The target is small ubiquitin-related modifier (SUMO).

Target sequence: MSDQSVRFYVDAKPSTEDLGDKKEGEYIKLKVIGQDSSEIHFKVKMTTHLKKLKESYCQRQGVPMNSLRFLFEGQRIADNHTPKELGMEEDVIEVYQEQTGGCSTI

Starting minibinder sequence: PGPMTAEALLRELAREEGVKNPDAVKNIMAKFAKQEDELLKVLRAVKDGKMSADGAAKAVDKIDAKAGGKDETLAILLLPILYNFILANQ

All structures and outcomes here are computed predictions, unconfirmed by experiment.

## Mutant 1

How does I63L/F85Y compare with the starting binder, the initial template?

Result: The pair is predicted to be neutral, so the template stays. Binder positions 63 and 85, in helices 4 and 5, make no lasting contact with the target before or after the swaps.

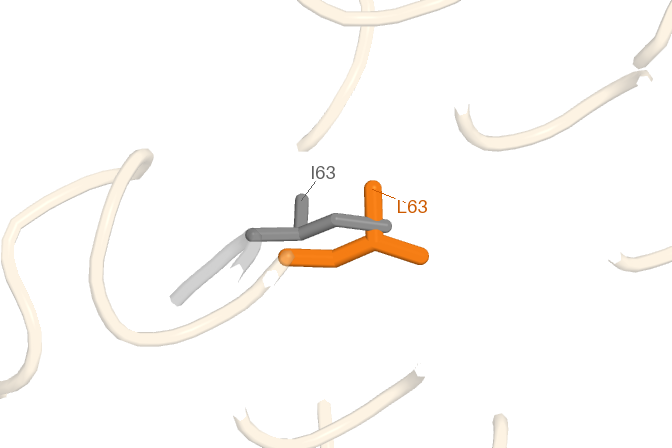
Close-up of I63L, with the old side chain gray and the new one orange; target residues, otherwise blue, are too distant to appear. The close-ups each come from a single predicted structure, whose polar contacts are dashed; a bond that most other predictions lack is treated as absent in the text.

## Mutant 2

What does G18M/K20T do in the loop after binder helix 1?

Result: Computed binding goes down sharply, and the swaps are dropped. In the template, G18 grazes target R60, while K20 forms a backbone hydrogen bond with R60 and rests against target Q61. The mutant cannot be placed reliably on the target, so its contacts offer no explanation. The loop may need glycine's small size or flexibility.

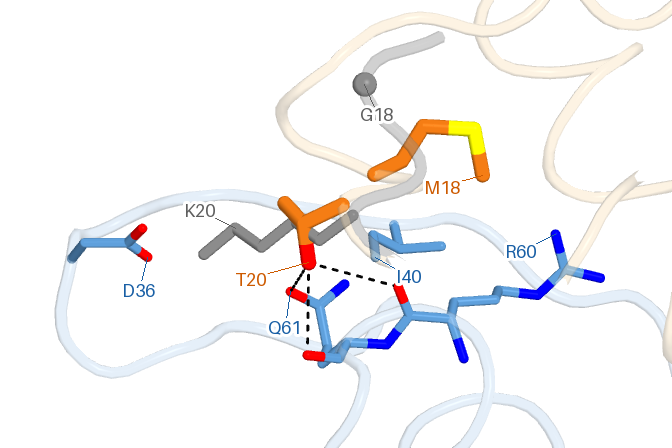
G18M and K20T beside target D36, I40, R60 and Q61.

## Mutant 3

How does K20R/A57M, in that loop and helix 4, fare?

Result: It ranks about level with the template, which is kept. Binder R20 preserves the lysine's contacts and adds a salt bridge to target D36. Binder M57 reaches target K43 as well as Y27, but the salt bridge from binder D54 to K43 disappears. The gains and losses may cancel.

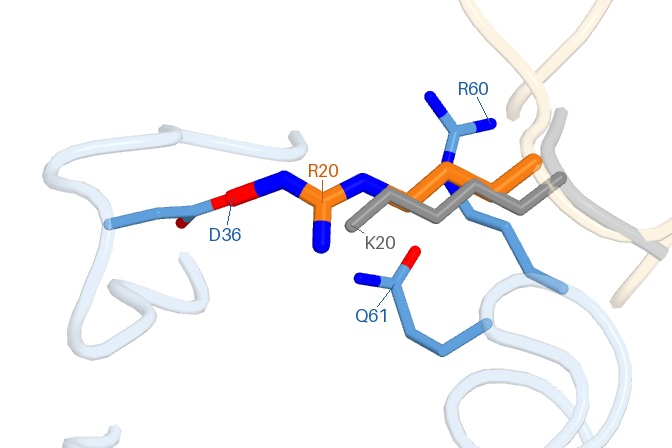
K20R with target D36, R60 and Q61.

## Mutant 4

What follows from K41D/P80E, in binder helices 3 and 5?

Result: This mutant ranks far higher and becomes the template. Binder P80 lay against target F42, whereas E80 touches target I40, F42 and R60 and forms a salt bridge with that arginine. Nearby, binder T73, I76 and L79 gain contact with target S56, V44 and Y27, respectively.

Replacing a helical proline with a polar side chain that reaches R60 may help the whole helix settle. Binder position 41 stays off the interface, making P80E the likelier cause, though it is not tested alone.

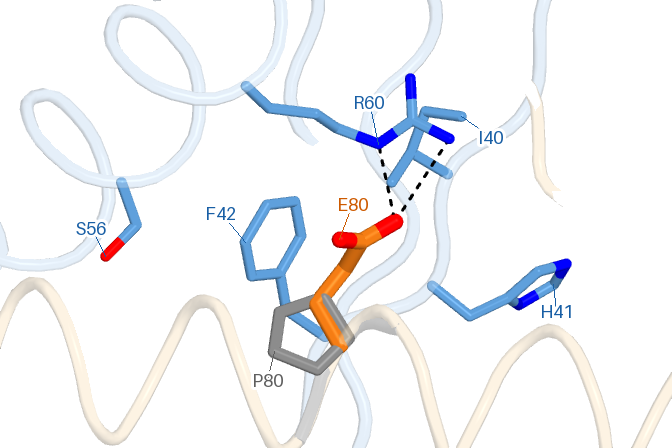
P80E among target I40, H41, F42, S56 and R60.

## Mutant 5

What happens with L79D/Y83E, both in binder helix 5?

Result: The pair is predicted to be strongly deleterious and is discarded. Binder L79 covered target Y27 and K43, but D79 only brushes K43. Binder Y83 spanned target K29, H41, F42 and K43, of which E83 retains just K43. The salt bridge from binder D61 to target K45 also goes. Despite the nearby lysines, this strand surface seems to favor nonpolar cover over carboxylates, which are costly to remove from water.

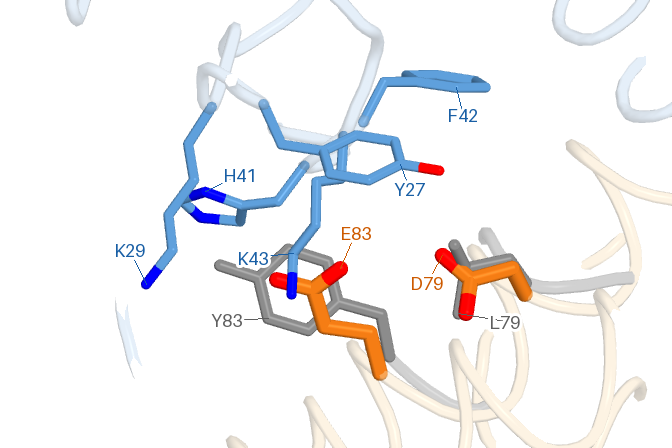
L79D and Y83E facing target Y27, K29, H41, F42 and K43.

## Mutant 6

Does T73Q/N84S, also in helix 5, change the ranking?

Result: Computed binding holds steady, and the template is unchanged. Binder Q73 still lies against target E55 and S56 but lacks threonine's hydrogen bond to E55. Binder S84 gives up asparagine's hydrogen bond to the backbone of target H41. Neither bond appears essential.

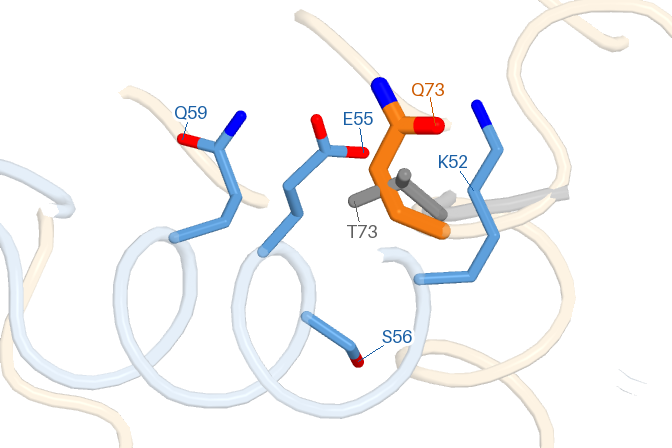
T73Q near target K52, E55, S56 and Q59.

## Mutant 7

Where does D61N/E72D, in binder helices 4 and 5, rank?

Result: It ranks alongside the template and is not adopted. Binder N61 replaces a salt bridge to target K45 with a hydrogen bond, which may be an adequate substitute. The shorter binder D72 only skims target K52, where E72 made fuller contact.

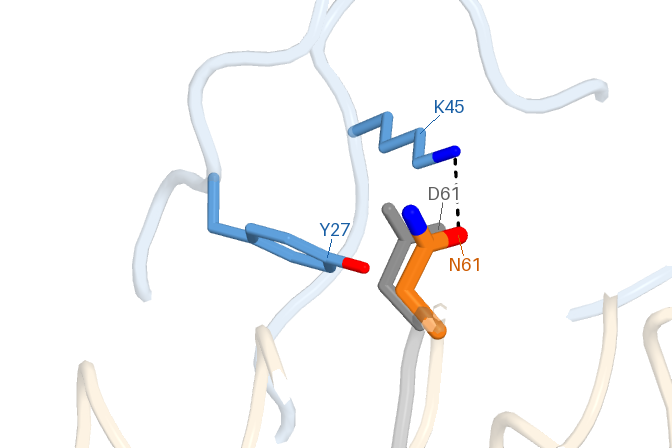
D61N with target Y27 and K45.

## Mutant 8

What is the effect of K20L/A53W, in the binder loop and helix 4?

Result: The swaps are predicted to diminish binding and are set aside. In this template, K20 has a salt bridge to target D36, a backbone hydrogen bond with R60 and contact with Q61. L20 merely leans on R60. Binder W53 reaches target Y27 and K43, but binder D54 and L79 lose hold of K43. A loosened loop, crowding by tryptophan or both could be responsible.

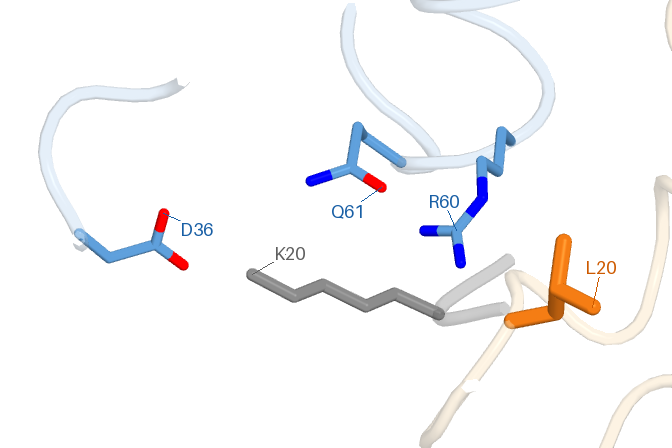
K20L beside target D36, R60 and Q61.

## Mutant 9

How does the binder respond to A57T/Y83Q, in helices 4 and 5?

Result: The predicted effect is neutral, so neither swap is kept. Binder T57 adds a hydrogen bond to target K43. Binder Q83 touches the same lysine but gives up tyrosine's contacts with target K29, H41 and F42. One swap may offset the other, or both may matter little.

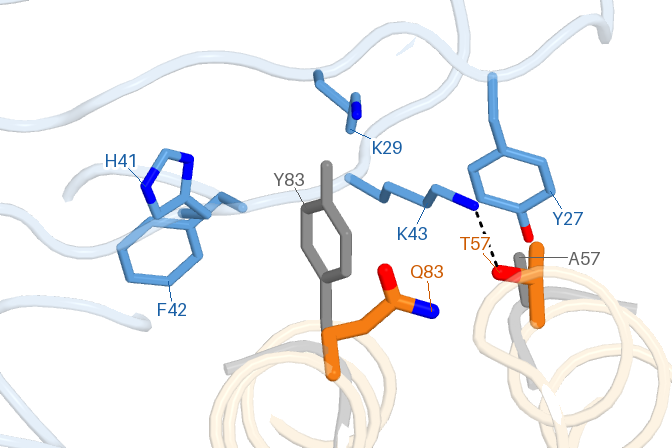
A57T and Y83Q with target Y27, K29, H41, F42 and K43.

## Mutant 10

What comes of N21S/A24V, where the binder loop leads into helix 2?

Result: Computed binding is about the same, and the template stands. Binder S21 loses asparagine's hydrogen bond to the backbone of target Q59 and its contact with G62. It keeps the backbone pairing with target R60, perhaps the more important link. Binder position 24 remains at the fringe of the interface.

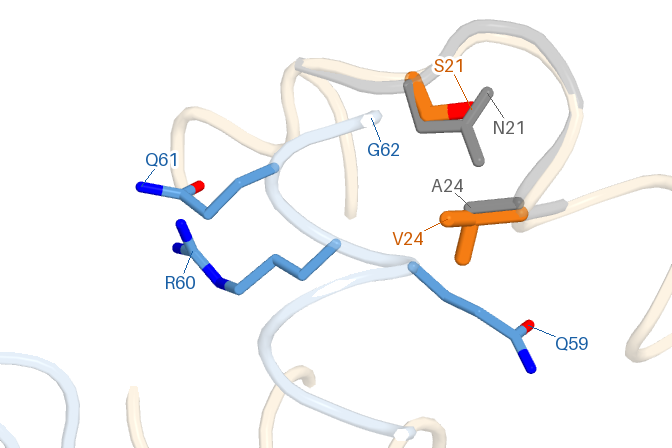
N21S and A24V near target Q59, R60, Q61 and G62.

## Mutant 11

How does N27T/L74P, in binder helices 2 and 5, compare?

Result: It ranks roughly even and is not carried forward. Binder N27 hydrogen-bonded to target Q59, which T27 hardly reaches, and P74 loses leucine's faint contact with the same residue. Proline often disturbs a helix, but may be tolerated this near the start of one.

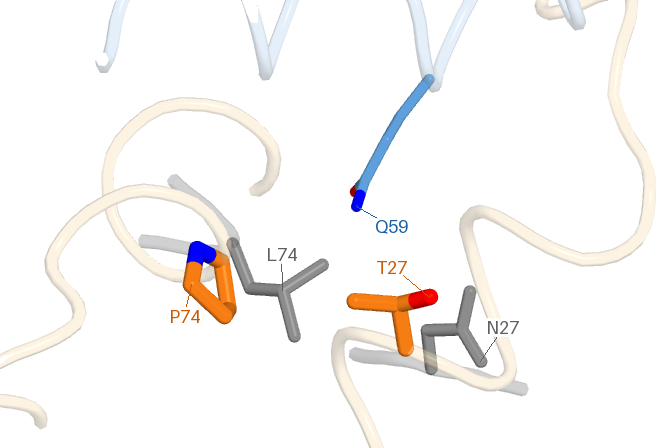
N27T and L74P around target Q59.

## Mutant 12

What does I76L/L87M do along binder helix 5?

Result: Computed binding goes down, so the template is retained. Binder I76 fits among target F42, V44, K52 and S56, between a strand and the helix. L76 keeps only V44 and K52, and binder M87 loses leucine's contact with target H41. Isoleucine branches closer to the backbone than leucine and may fill this groove better, although either swap could contribute.

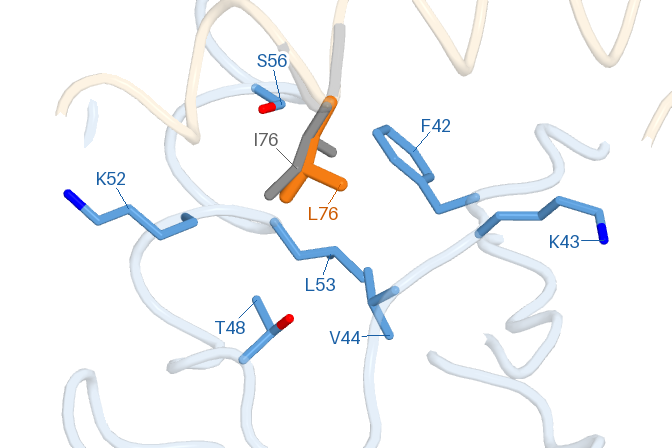
I76L amid target F42, K43, V44, T48, K52, L53 and S56.

## Mutant 13

What about P1S/A57E, at the binder's N-terminus and in helix 4?

Result: The pair is predicted to boost binding, and this mutant becomes the template. Binder E57 keeps alanine's contacts with target Y27 and K43 and forms a salt bridge to K43, while binder D54 loses its own. Binder D61 regains a hydrogen bond to target Y27.

Glutamate here may be better placed than D54 to pair with the lysine. Binder position 1 has no stable target contact, which points toward A57E without isolating it.

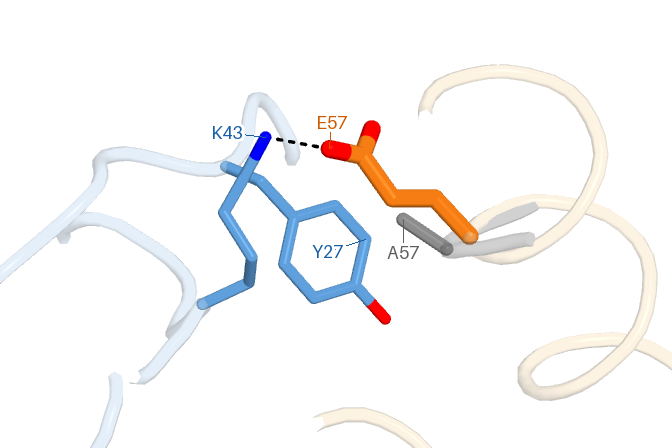
A57E against target Y27 and K43.

## Mutant 14

Does E17I/Y83I, in binder helices 1 and 5, alter computed binding?

Result: It changes little, and the template remains. Binder position 17 bonds to target R60 through its backbone, which isoleucine can do too. Binder I83 keeps contact with target K43 but loses K29 and H41, suggesting that the aromatic ring is dispensable.

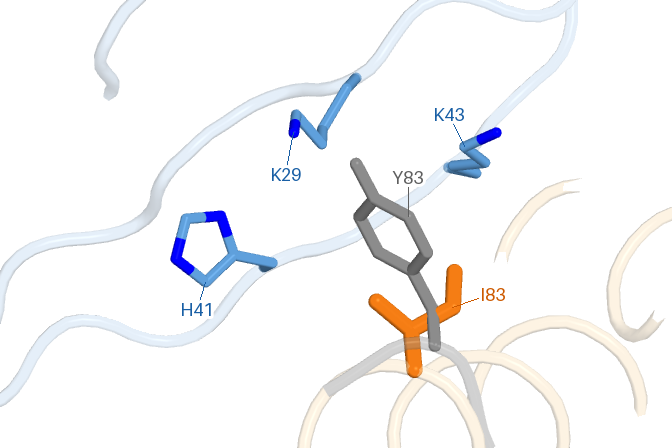
Y83I with target K29, H41 and K43.

## Mutant 15

How does V19D/E80D, in the binder loop and helix 5, turn out?

Result: It ranks far lower and is rejected. Binder V19 rested against target R60, but D19 scarcely meets it, and binder E17 and G18 lose their backbone hydrogen bonds to that arginine. Binder D80 keeps the salt bridge to R60 but no longer reaches target I40. Opposite charge alone seems insufficient here, and the disturbed loop, the shorter reach at position 80 or both may explain the drop.

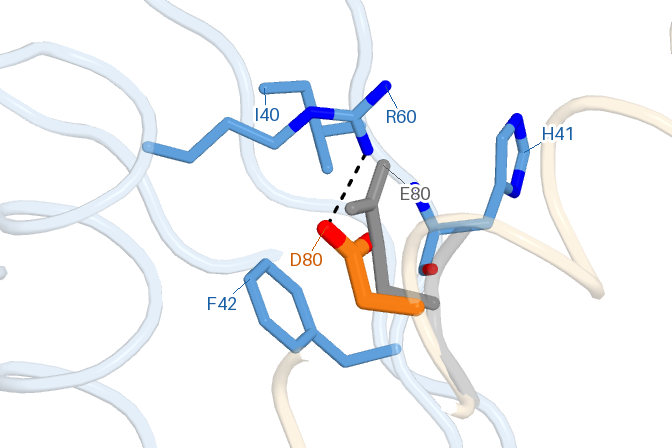
E80D beside target I40, H41, F42 and R60.

## Mutant 16

What is predicted for K20T/L87Q, in the loop and helix 5?

Result: The swaps are predicted to be neutral and are not retained. Binder T20 loses contact with target D36 and Q61 but preserves the backbone bond with R60, which L20 lacked. Binder Q87 lets go of target H41. Tolerance at these positions casts suspicion on G18M in mutant 2 and I76L in mutant 12, although the templates differ.

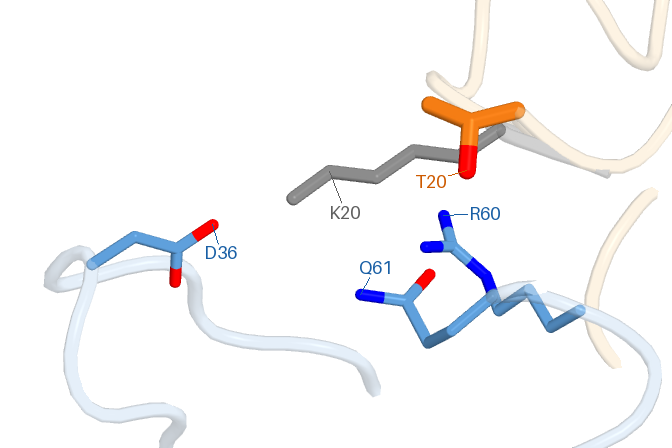
K20T near target D36, R60 and Q61.

## Mutant 17

Where does E80S/L87T, both in binder helix 5, land?

Result: It ranks about equal to the template, which stays in place. Binder S80 still touches target F42 and trades the R60 salt bridge for a hydrogen bond. Binder T87 leaves target H41, while binder N27 gains a hydrogen bond to target Q59. The gain in mutant 4 may therefore owe more to removing proline, or to having a polar partner for R60, than to charge.

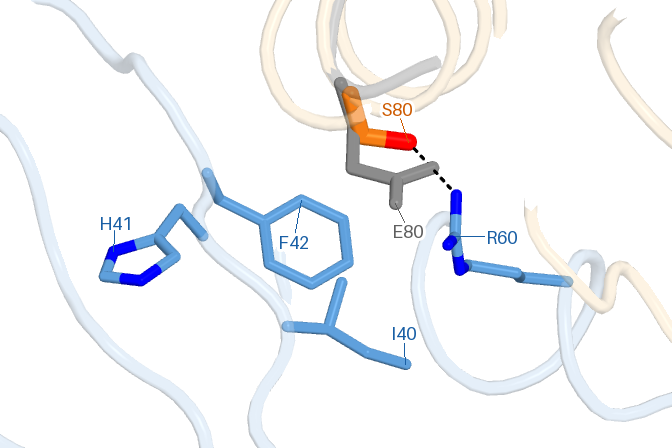
E80S with target I40, H41, F42 and R60.

## Mutant 18

What does K34A/L40K do, in a binder loop and helix 3?

Result: Computed binding is essentially unchanged, and the swaps are left out. Neither position engages the target with its old or new side chain, consistent with that outcome.

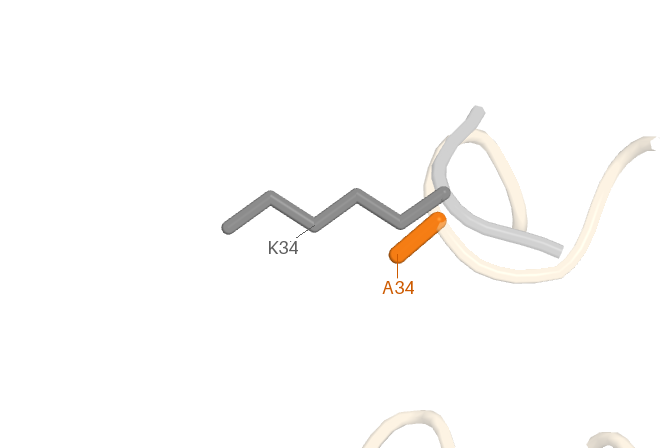
K34A, with no target residue near enough to be drawn.

## Mutant 19

How does A24V/Y83L, in binder helices 2 and 5, perform?

Result: This pair is predicted to be neutral, leaving the template as it is. Binder L83 preserves tyrosine's contacts with target K29, H41 and K43 and adds F42, so an aliphatic side chain can apparently cover this surface. Binder V24 only grazes target Q59 and R60.

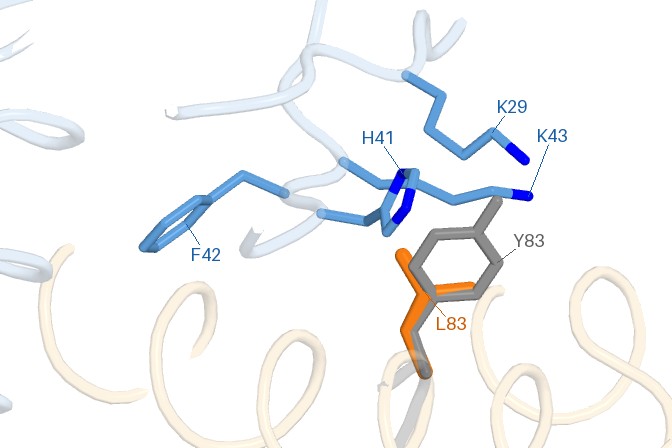
Y83L with target K29, H41, F42 and K43, the old binder superimposed on the new pose.

## What the target wants from a binder

The best design overall is mutant 13, which carries P1S/K41D/A57E/P80E. It ranks far higher than the starting binder, and its interface is predicted with confidence.

Final sequence: SGPMTAEALLRELAREEGVKNPDAVKNIMAKFAKQEDELLDVLRAVKDGKMSADGAEKAVDKIDAKAGGKDETLAILLLEILYNFILANQ

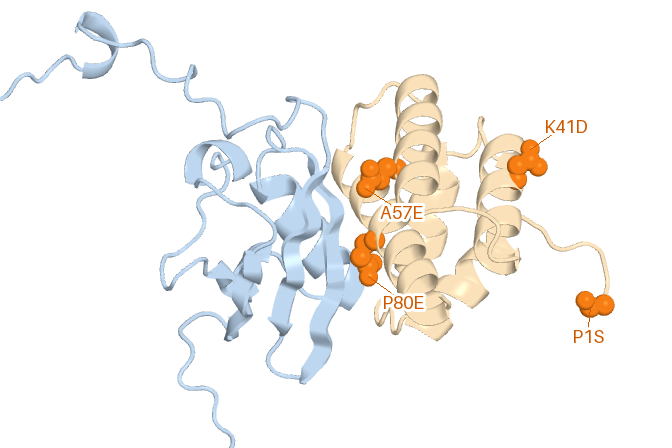
The final complex, with the target pale blue, the binder pale orange and side chains that differ from the start as orange spheres.

The predictions favor a binder helix laid between the target's strands and helix, flanked by a loop around target R60 and acidic residues near target K43 and K45. Because the swaps come in pairs, preferences at single positions are inferences.

On binder helix 5, the favored residues are isoleucine at 76, between target F42, V44, K52 and S56, and a nonpolar side chain such as leucine at 79, over target Y27 and K43. Binder position 80 suits a polar partner for target R60, with glutamate and serine ranking alike. On helix 4, binder E57 and D61 pair with target K43 and K45 while touching Y27, and asparagine is tolerated at 61.

Binder residues 17 to 21 hold target R60 mainly through backbone hydrogen bonds. The predictions favor keeping G18 and V19, while side chains at 17, 20 and 21 can vary if those bonds survive. Binder position 83 accepts tyrosine, leucine, isoleucine or glutamine, and positions 84 and 87 are also permissive.

The changes to avoid are those found in lower-ranking mutants: bulk at binder positions 18 or 53, leucine at 20 or 76, paired aspartates at 19 and 80, and paired acids at 79 and 83. Even beside this target's basic residues, the predictions favor added negative charge only where the surrounding nonpolar contacts and backbone bonds are preserved.